# Side-chain requirements of a minibinder against YbeY

The target is the bacterial endoribonuclease YbeY: MAVEILNESGIEVPEDALLRMARHVYARLHVHERAETAVTVVDAARMAELHEEWMDLPGPTDVMSLPMDELTPGSPEAPAEGVLGDVVLCPEVAAEQAARGGHSRDDELLLLLTHGMLHLLGYDHVEDAEREEMFTLQDRLVSEVLGRPAPAPTVED

The starting design is a 64-residue minibinder: MSSVDYLRLTLDERIMFFFFFRAWRQGREPDYDSAQELAKIFEELGVDPNSEEFQIILAVLRSR

Structure prediction before any mutation:
Amino acid sequence: MAVEILNESGIEVPEDALLRMARHVYARLHVHERAETAVTVVDAARMAELHEEWMDLPGPTDVMSLPMDELTPGSPEAPAEGVLGDVVLCPEVAAEQAARGGHSRDDELLLLLTHGMLHLLGYDHVEDAEREEMFTLQDRLVSEVLGRPAPAPTVED
Amino acid sequence: MSSVDYLRLTLDERIMFFFFFRAWRQGREPDYDSAQELAKIFEELGVDPNSEEFQIILAVLRSR
Repeated sequence: MAVEILNESGIEVPEDALLRMARHVYARLHVHERAETAVTVVDAARMAELHEEWMDLPGPTDVMSLPMDELTPGSPEAPAEGVLGDVVLCPEVAAEQAARGGHSRDDELLLLLTHGMLHLLGYDHVEDAEREEMFTLQDRLVSEVLGRPAPAPTVED
Repeated sequence: MSSVDYLRLTLDERIMFFFFFRAWRQGREPDYDSAQELAKIFEELGVDPNSEEFQIILAVLRSR
């Protein structure tokens, strides 16, 4: 599986659970096991630098997604191949969002990773119909990995 | 983008790569300094100069 969790933050995160979540997205959306995804975990200072430098917005954000090959979900017969891209996570922002939502930071990280990977695979939530489809899928995928109902999604993005 | 081992790049290199090729796909002029850095990275990684991505980098460098 060509998914890597790259913790550059100095903050402990559930890397095995994050990897399991990413592999589940691959399986359910028919992404070839050799397709590449980098999931990078950074602290708030580093995320703020990236967010300002590349998006011209101040302060850290919860997740950044960089869809490289602009892939979309495959089929069992023709899994999606190529480079999905990057998902960049900030555990400190995730902790703040989780506290407001009444759930754990680690659950929030799974929500954010799944959300970011759906963006890598062409999902969006600009319009109401897209939002409903994307968040329904996100909720299903995270609930399946957790073995319990996923927390309510945050509205970041 | 199958010509480079993506996971061997650093975060900064992957982000630079993303925005360079996004500009190209959108028909905008990719950043020249980024093309110079990406060419060095591709050479160090042994990427085939005839690959699509490398040809795009070289085209940007030749446009100067």

The site spans target strands (including A38, T40, L66 and D86), a helical flank (R46 and W54) and loops (E36, M68, E70 and V83). The binder meets it with its N-terminal loop and first helix. All structures and binding outcomes described here are computed, not measured.

Each variant carries one mutation and is compared with the template, the best design so far. A mutation is carried forward only when its variant becomes the template.

## The N-terminal loop and the contact with target M68

Y6S is predicted to worsen binding greatly. In the binder's loop, Y6 lies against target M68, V83, G85 and D86 and hydrogen-bonds to D86, whereas serine only grazes target E36. Binder L7 and R14 also lose contact with target A38, and R14 loses its hydrogen bond to target T40, suggesting that the ring helps seat its neighbours.

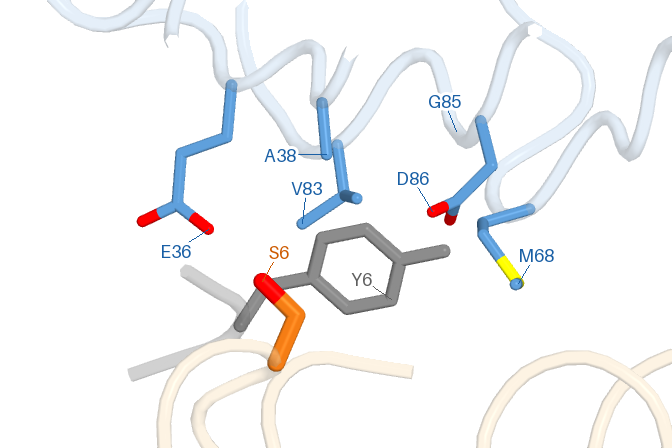
Y6S near target M68, V83 and D86, with the old side chain gray, the new one orange and target residues blue. Here and below, any dashes link polar atoms that lie close in one sampled model; a bond that most other predictions lack is treated as absent in the text.

The F17Y variant is expected to engage the target about as strongly as the template does. Either ring rests on target M68 from the first helix, and the added hydroxyl finds no partner.

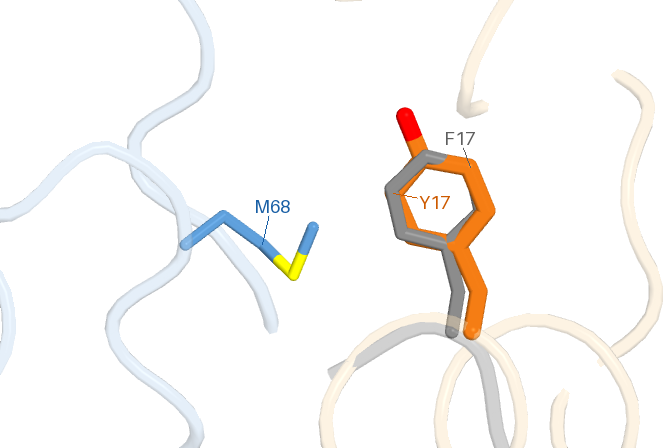
F17Y beside target M68.

In the computational screen, L7A weakens binding. This loop leucine touches target E4, E36 and A38, while alanine makes no lasting contact, probably for lack of reach. Binder Y6 and R14 also lose some packing, and a new contact between binder M16 and target W54 evidently does not compensate.

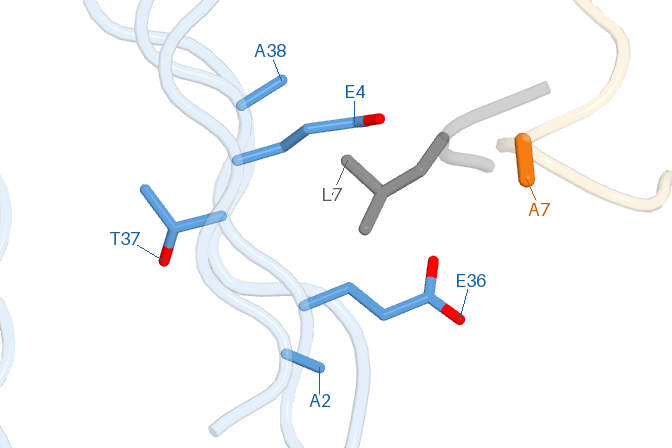
L7A with target E4, E36 and A38.

## The first helix along target residues 66 to 70

Calculations indicate that R25H is roughly neutral toward complex formation. Binder R25 hydrogen-bonds to the backbone of target M68 and forms a salt bridge with target E70. Histidine keeps neither interaction, so both appear dispensable in this template.

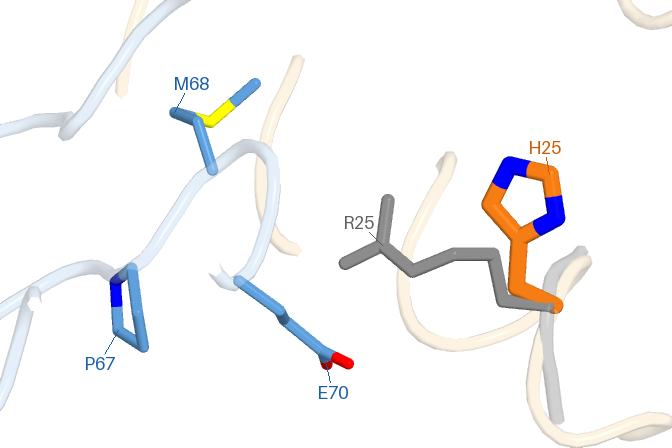
R25H with target P67, M68 and E70.

With R25W, predicted binding holds steady. Tryptophan likewise gives up the arginine's contacts, although binder R22 now pairs with target E70 and may offset the loss.

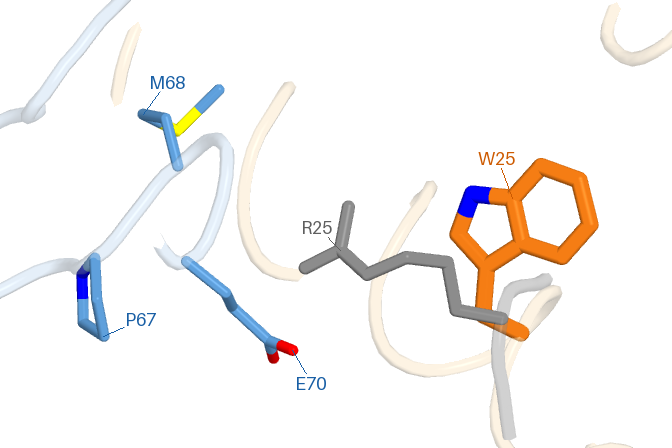
R25W with target P67, M68 and E70.

The F18T variant is modelled to engage the target more strongly than the template, and replaces it. Binder F18 covers target L66, P67 and M68, of which threonine keeps only M68. Further along the helix, however, binder F21 gains contact with target M68, and binder R22 and R25 form salt bridges with target E70 and D69, respectively. Removing the bulky ring may let this stretch settle against the acidic loop, outweighing some lost packing at binder Y6 and I15.

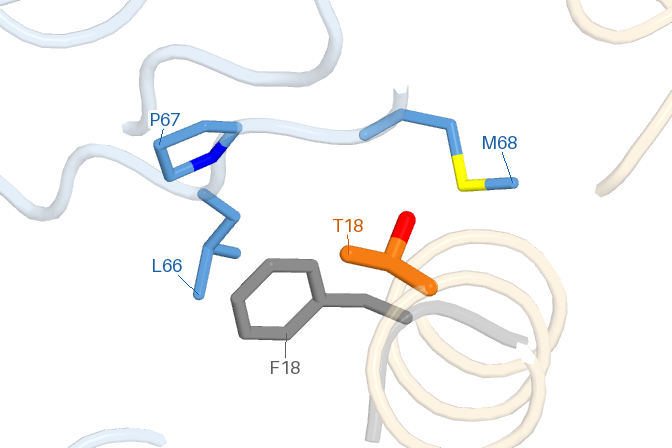
F18T against target L66, P67 and M68.

R22E is predicted to weaken binding. In the new template, binder R22 hydrogen-bonds to the backbone of target P67 and pairs with target E70. Glutamate does neither, and its negative charge is probably unwelcome beside an acidic loop.

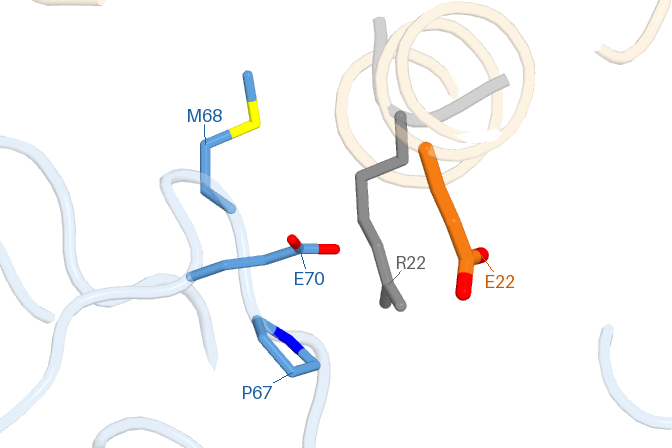
R22E with target P67, M68 and E70.

## Helical positions around the interface

By calculation, W24H neither favors nor disfavors complex formation appreciably. Although this position belongs to the binder's first helix, neither ring makes sustained contact with the target.

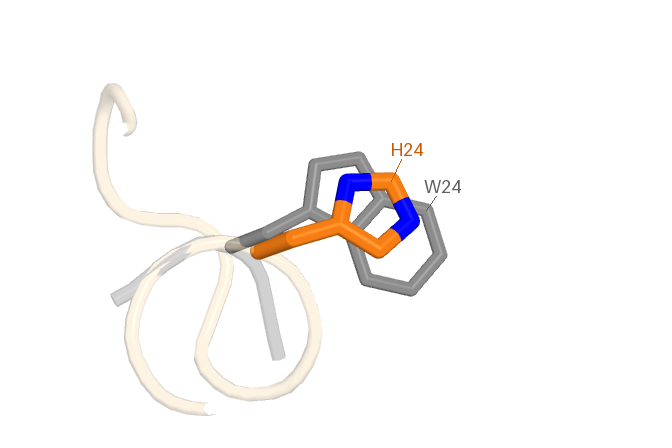
W24H, with no target residue near enough to draw.

Predicted binding also stays level with L45E, in the binder's second helix, where neither residue engages the target. Elsewhere, binder M1 and R22 gain packing against target G82 and P67, respectively, and binder R25 loses its salt bridge to target D69, with no evident net effect.

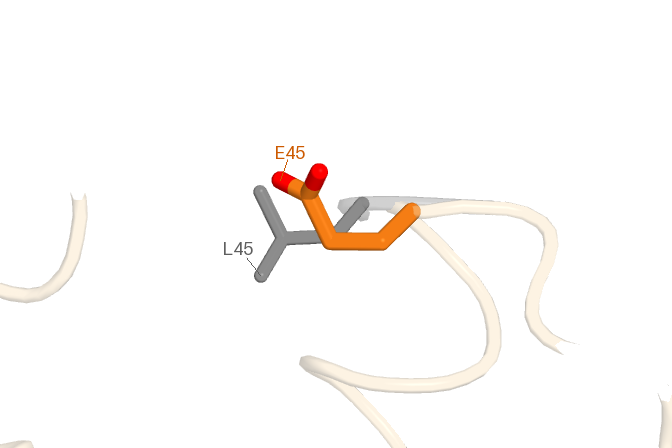
L45E, with no target residue near enough to draw.

## The first helix at target D86 and R46

The R14K variant is expected to engage the target far less strongly than the template. Binder R14 lies against target A38 and D86, hydrogen-bonding to target T40 while forming a salt bridge with D86. With lysine, the binder cannot be placed reliably. Charge alone therefore seems insufficient, and arginine's longer reach and branched guanidinium group may be needed to link the two partners.

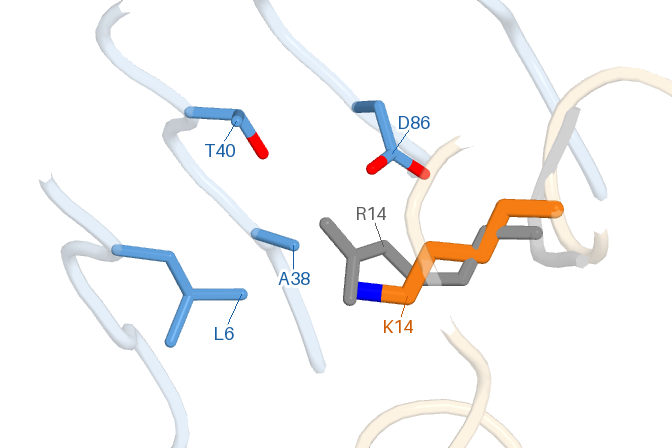
R14K with target A38, T40 and D86.

In the computational screen, R14M also weakens binding severely, leaving no trustworthy model of the complex. Methionine offers a long chain for packing but cannot reproduce the salt bridge or donate a side-chain hydrogen bond, which again points to the guanidinium group.

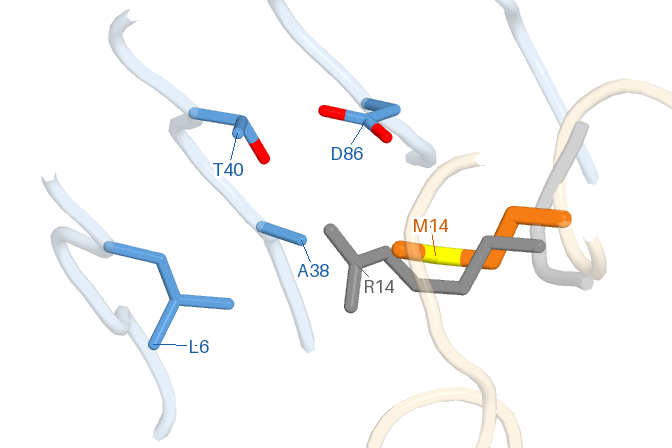
R14M with target A38, T40 and D86.

Calculations indicate that D12L strongly disfavors complex formation. Binder D12 forms a salt bridge with target R46, despite lying near the like-charged target E53. The leucine variant's placement is too uncertain for contacts to be read, but leaving R46 without a polar partner is a plausible cause.

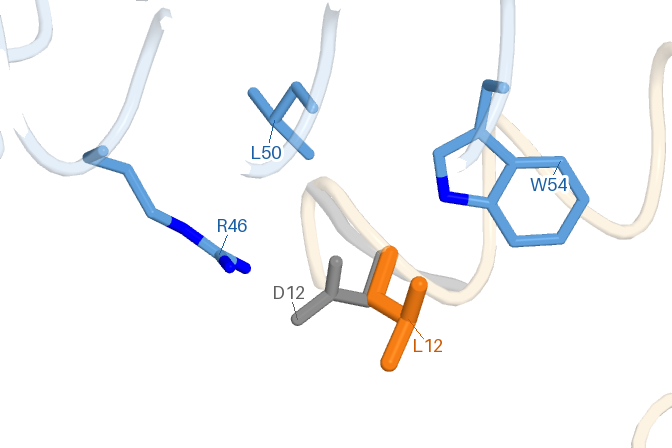
D12L with target R46, L50 and W54.

## The target loops at E36 and M68

With D5N, modelled binding is essentially unchanged. The binder's loop aspartate sits near the negative charge of target E36, which asparagine merely brushes. Any repulsion relieved appears to be minor.

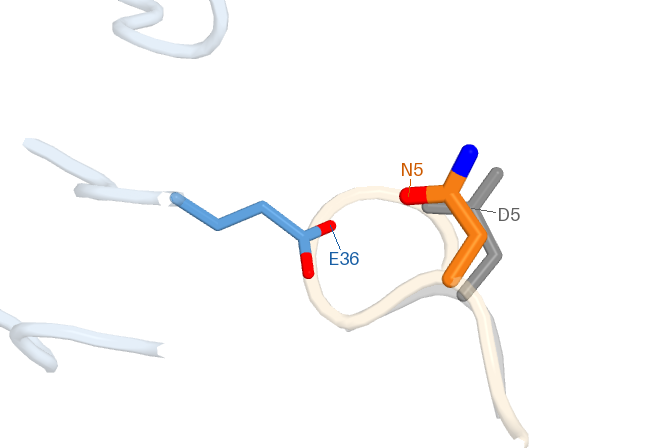
D5N beside target E36.

The F17L variant is predicted to engage the target more strongly and becomes the template, retaining F18T. Leucine rests on target M68 as phenylalanine does, so the local contact does not explain the gain. Binder M1, however, now lies against target M68 and V83 and recovers a backbone hydrogen bond with target D69, while binder R22 loses its salt bridge to target E70. The smaller side chain may give the N-terminus room to settle.

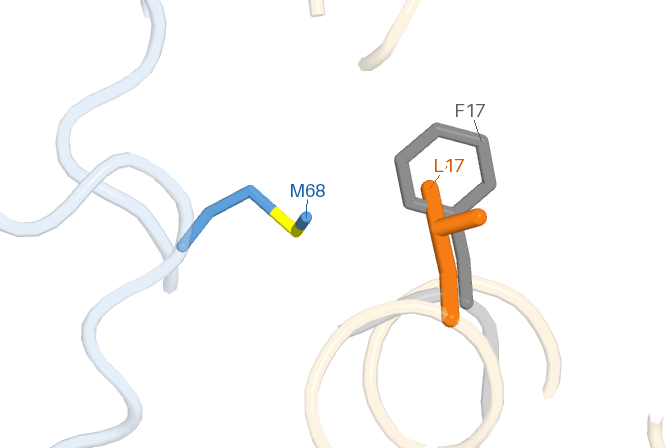
F17L beside target M68.

Y6V is predicted to weaken binding. Valine touches target E36 and V83 but lacks the tyrosine's contacts with target M68, G85 and D86, including the hydrogen bond. Binder M1 also loses its packing, so a short hydrophobic group seems only a partial substitute.

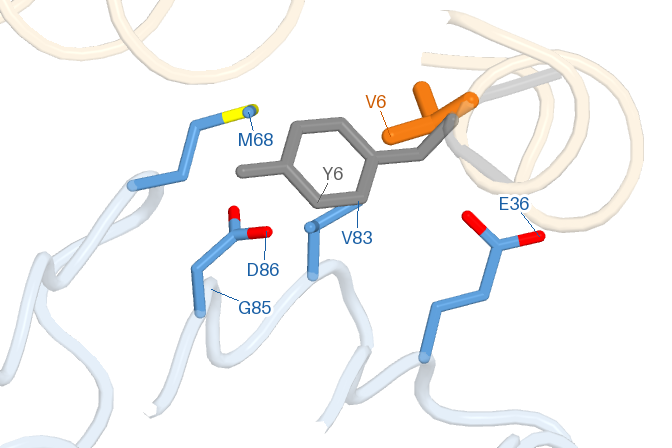
Y6V with target E36, M68, V83 and D86.

By calculation, Y6N strongly disfavors complex formation. Asparagine only skims target E36, M68 and V83 and makes no bond to target D86, while binder M1 and L7 both lose contacts. Together with serine and valine, it suggests that this position needs tyrosine's combination of a broad ring and a distant hydroxyl.

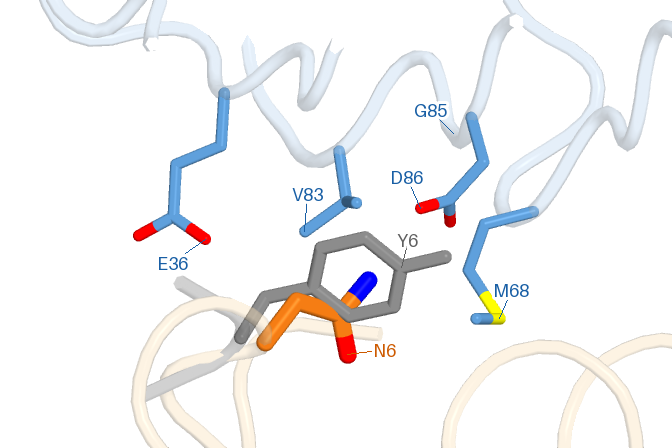
Y6N with target E36, M68, V83 and D86.

## The charged flanks at target E70 and R46

With R25Y, predicted binding worsens sharply. Tyrosine loses the arginine's bonds to target E70 and the M68 backbone, and binder M1 lets go of target D69 and V83, although binder V4 and I15 gain contacts. Histidine and tryptophan also forfeit the arginine's bonds, yet are tolerated in the starting design. The present template may depend more on R25, or tyrosine may be particularly disruptive; these variants cannot separate the two explanations.

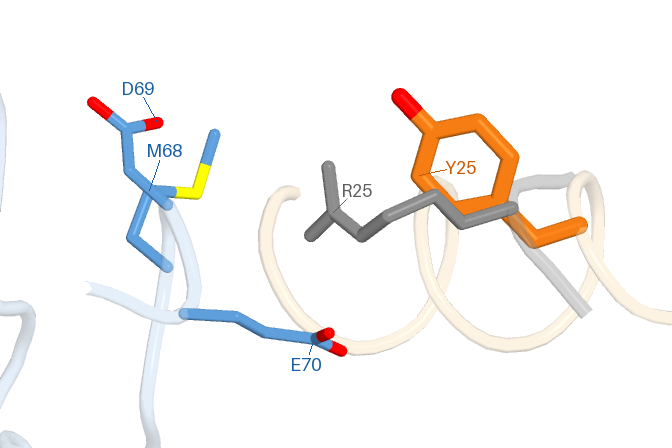
R25Y with target M68, D69 and E70.

The D12N variant is expected to engage the target about as strongly as the template. Asparagine replaces the salt bridge to target R46 with a hydrogen bond and removes the like charge near target E53. Set beside D12L, this suggests that polarity matters more here than a full charge.

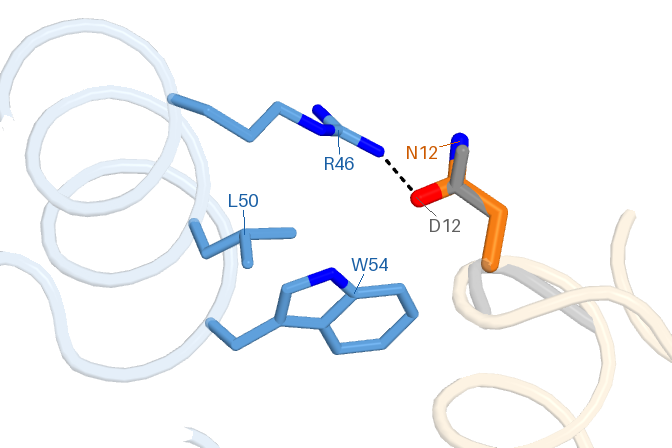
D12N with target R46, L50 and W54.

## The interface as a whole

The best design carries F17L and F18T and is predicted to bind far better than the starting design: MSSVDYLRLTLDERIMLTFFFRAWRQGREPDYDSAQELAKIFEELGVDPNSEEFQIILAVLRSR

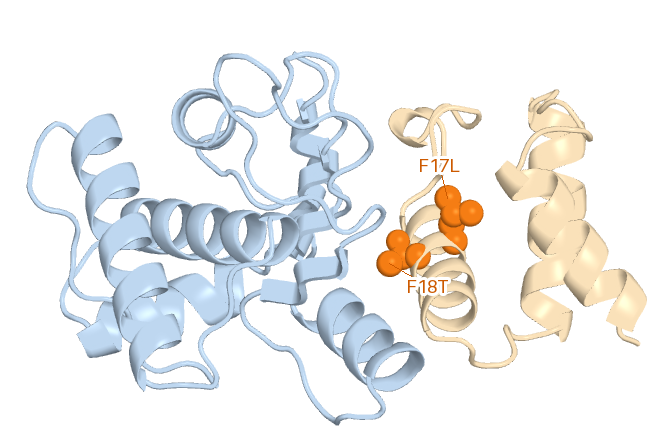
The final complex, with the target pale blue, the binder pale orange and the side chains changed by F17L and F18T as orange spheres.

The predictions favor a binder anchored on target D86 by tyrosine at position 6 and arginine at 14. Leucine at 7 supports these anchors on the neighbouring target surface, and aspartate or asparagine at 12 supplies a polar partner for target R46. Binder I15 and F19 cover target W54 and L66, although no variant tests their contribution.

Around target M68, the models prefer leucine at binder position 17 and threonine at 18 to phenylalanine, apparently because they let other residues close in. Arginines at 22 and 25 suit the nearby acidic loop, while the mutations tried at 5, 24 and 45 make little difference. The predictions argue against shortening binder residues 6 or 7, replacing R14 even with lysine, or placing leucine at 12, glutamate at 22 or tyrosine at 25.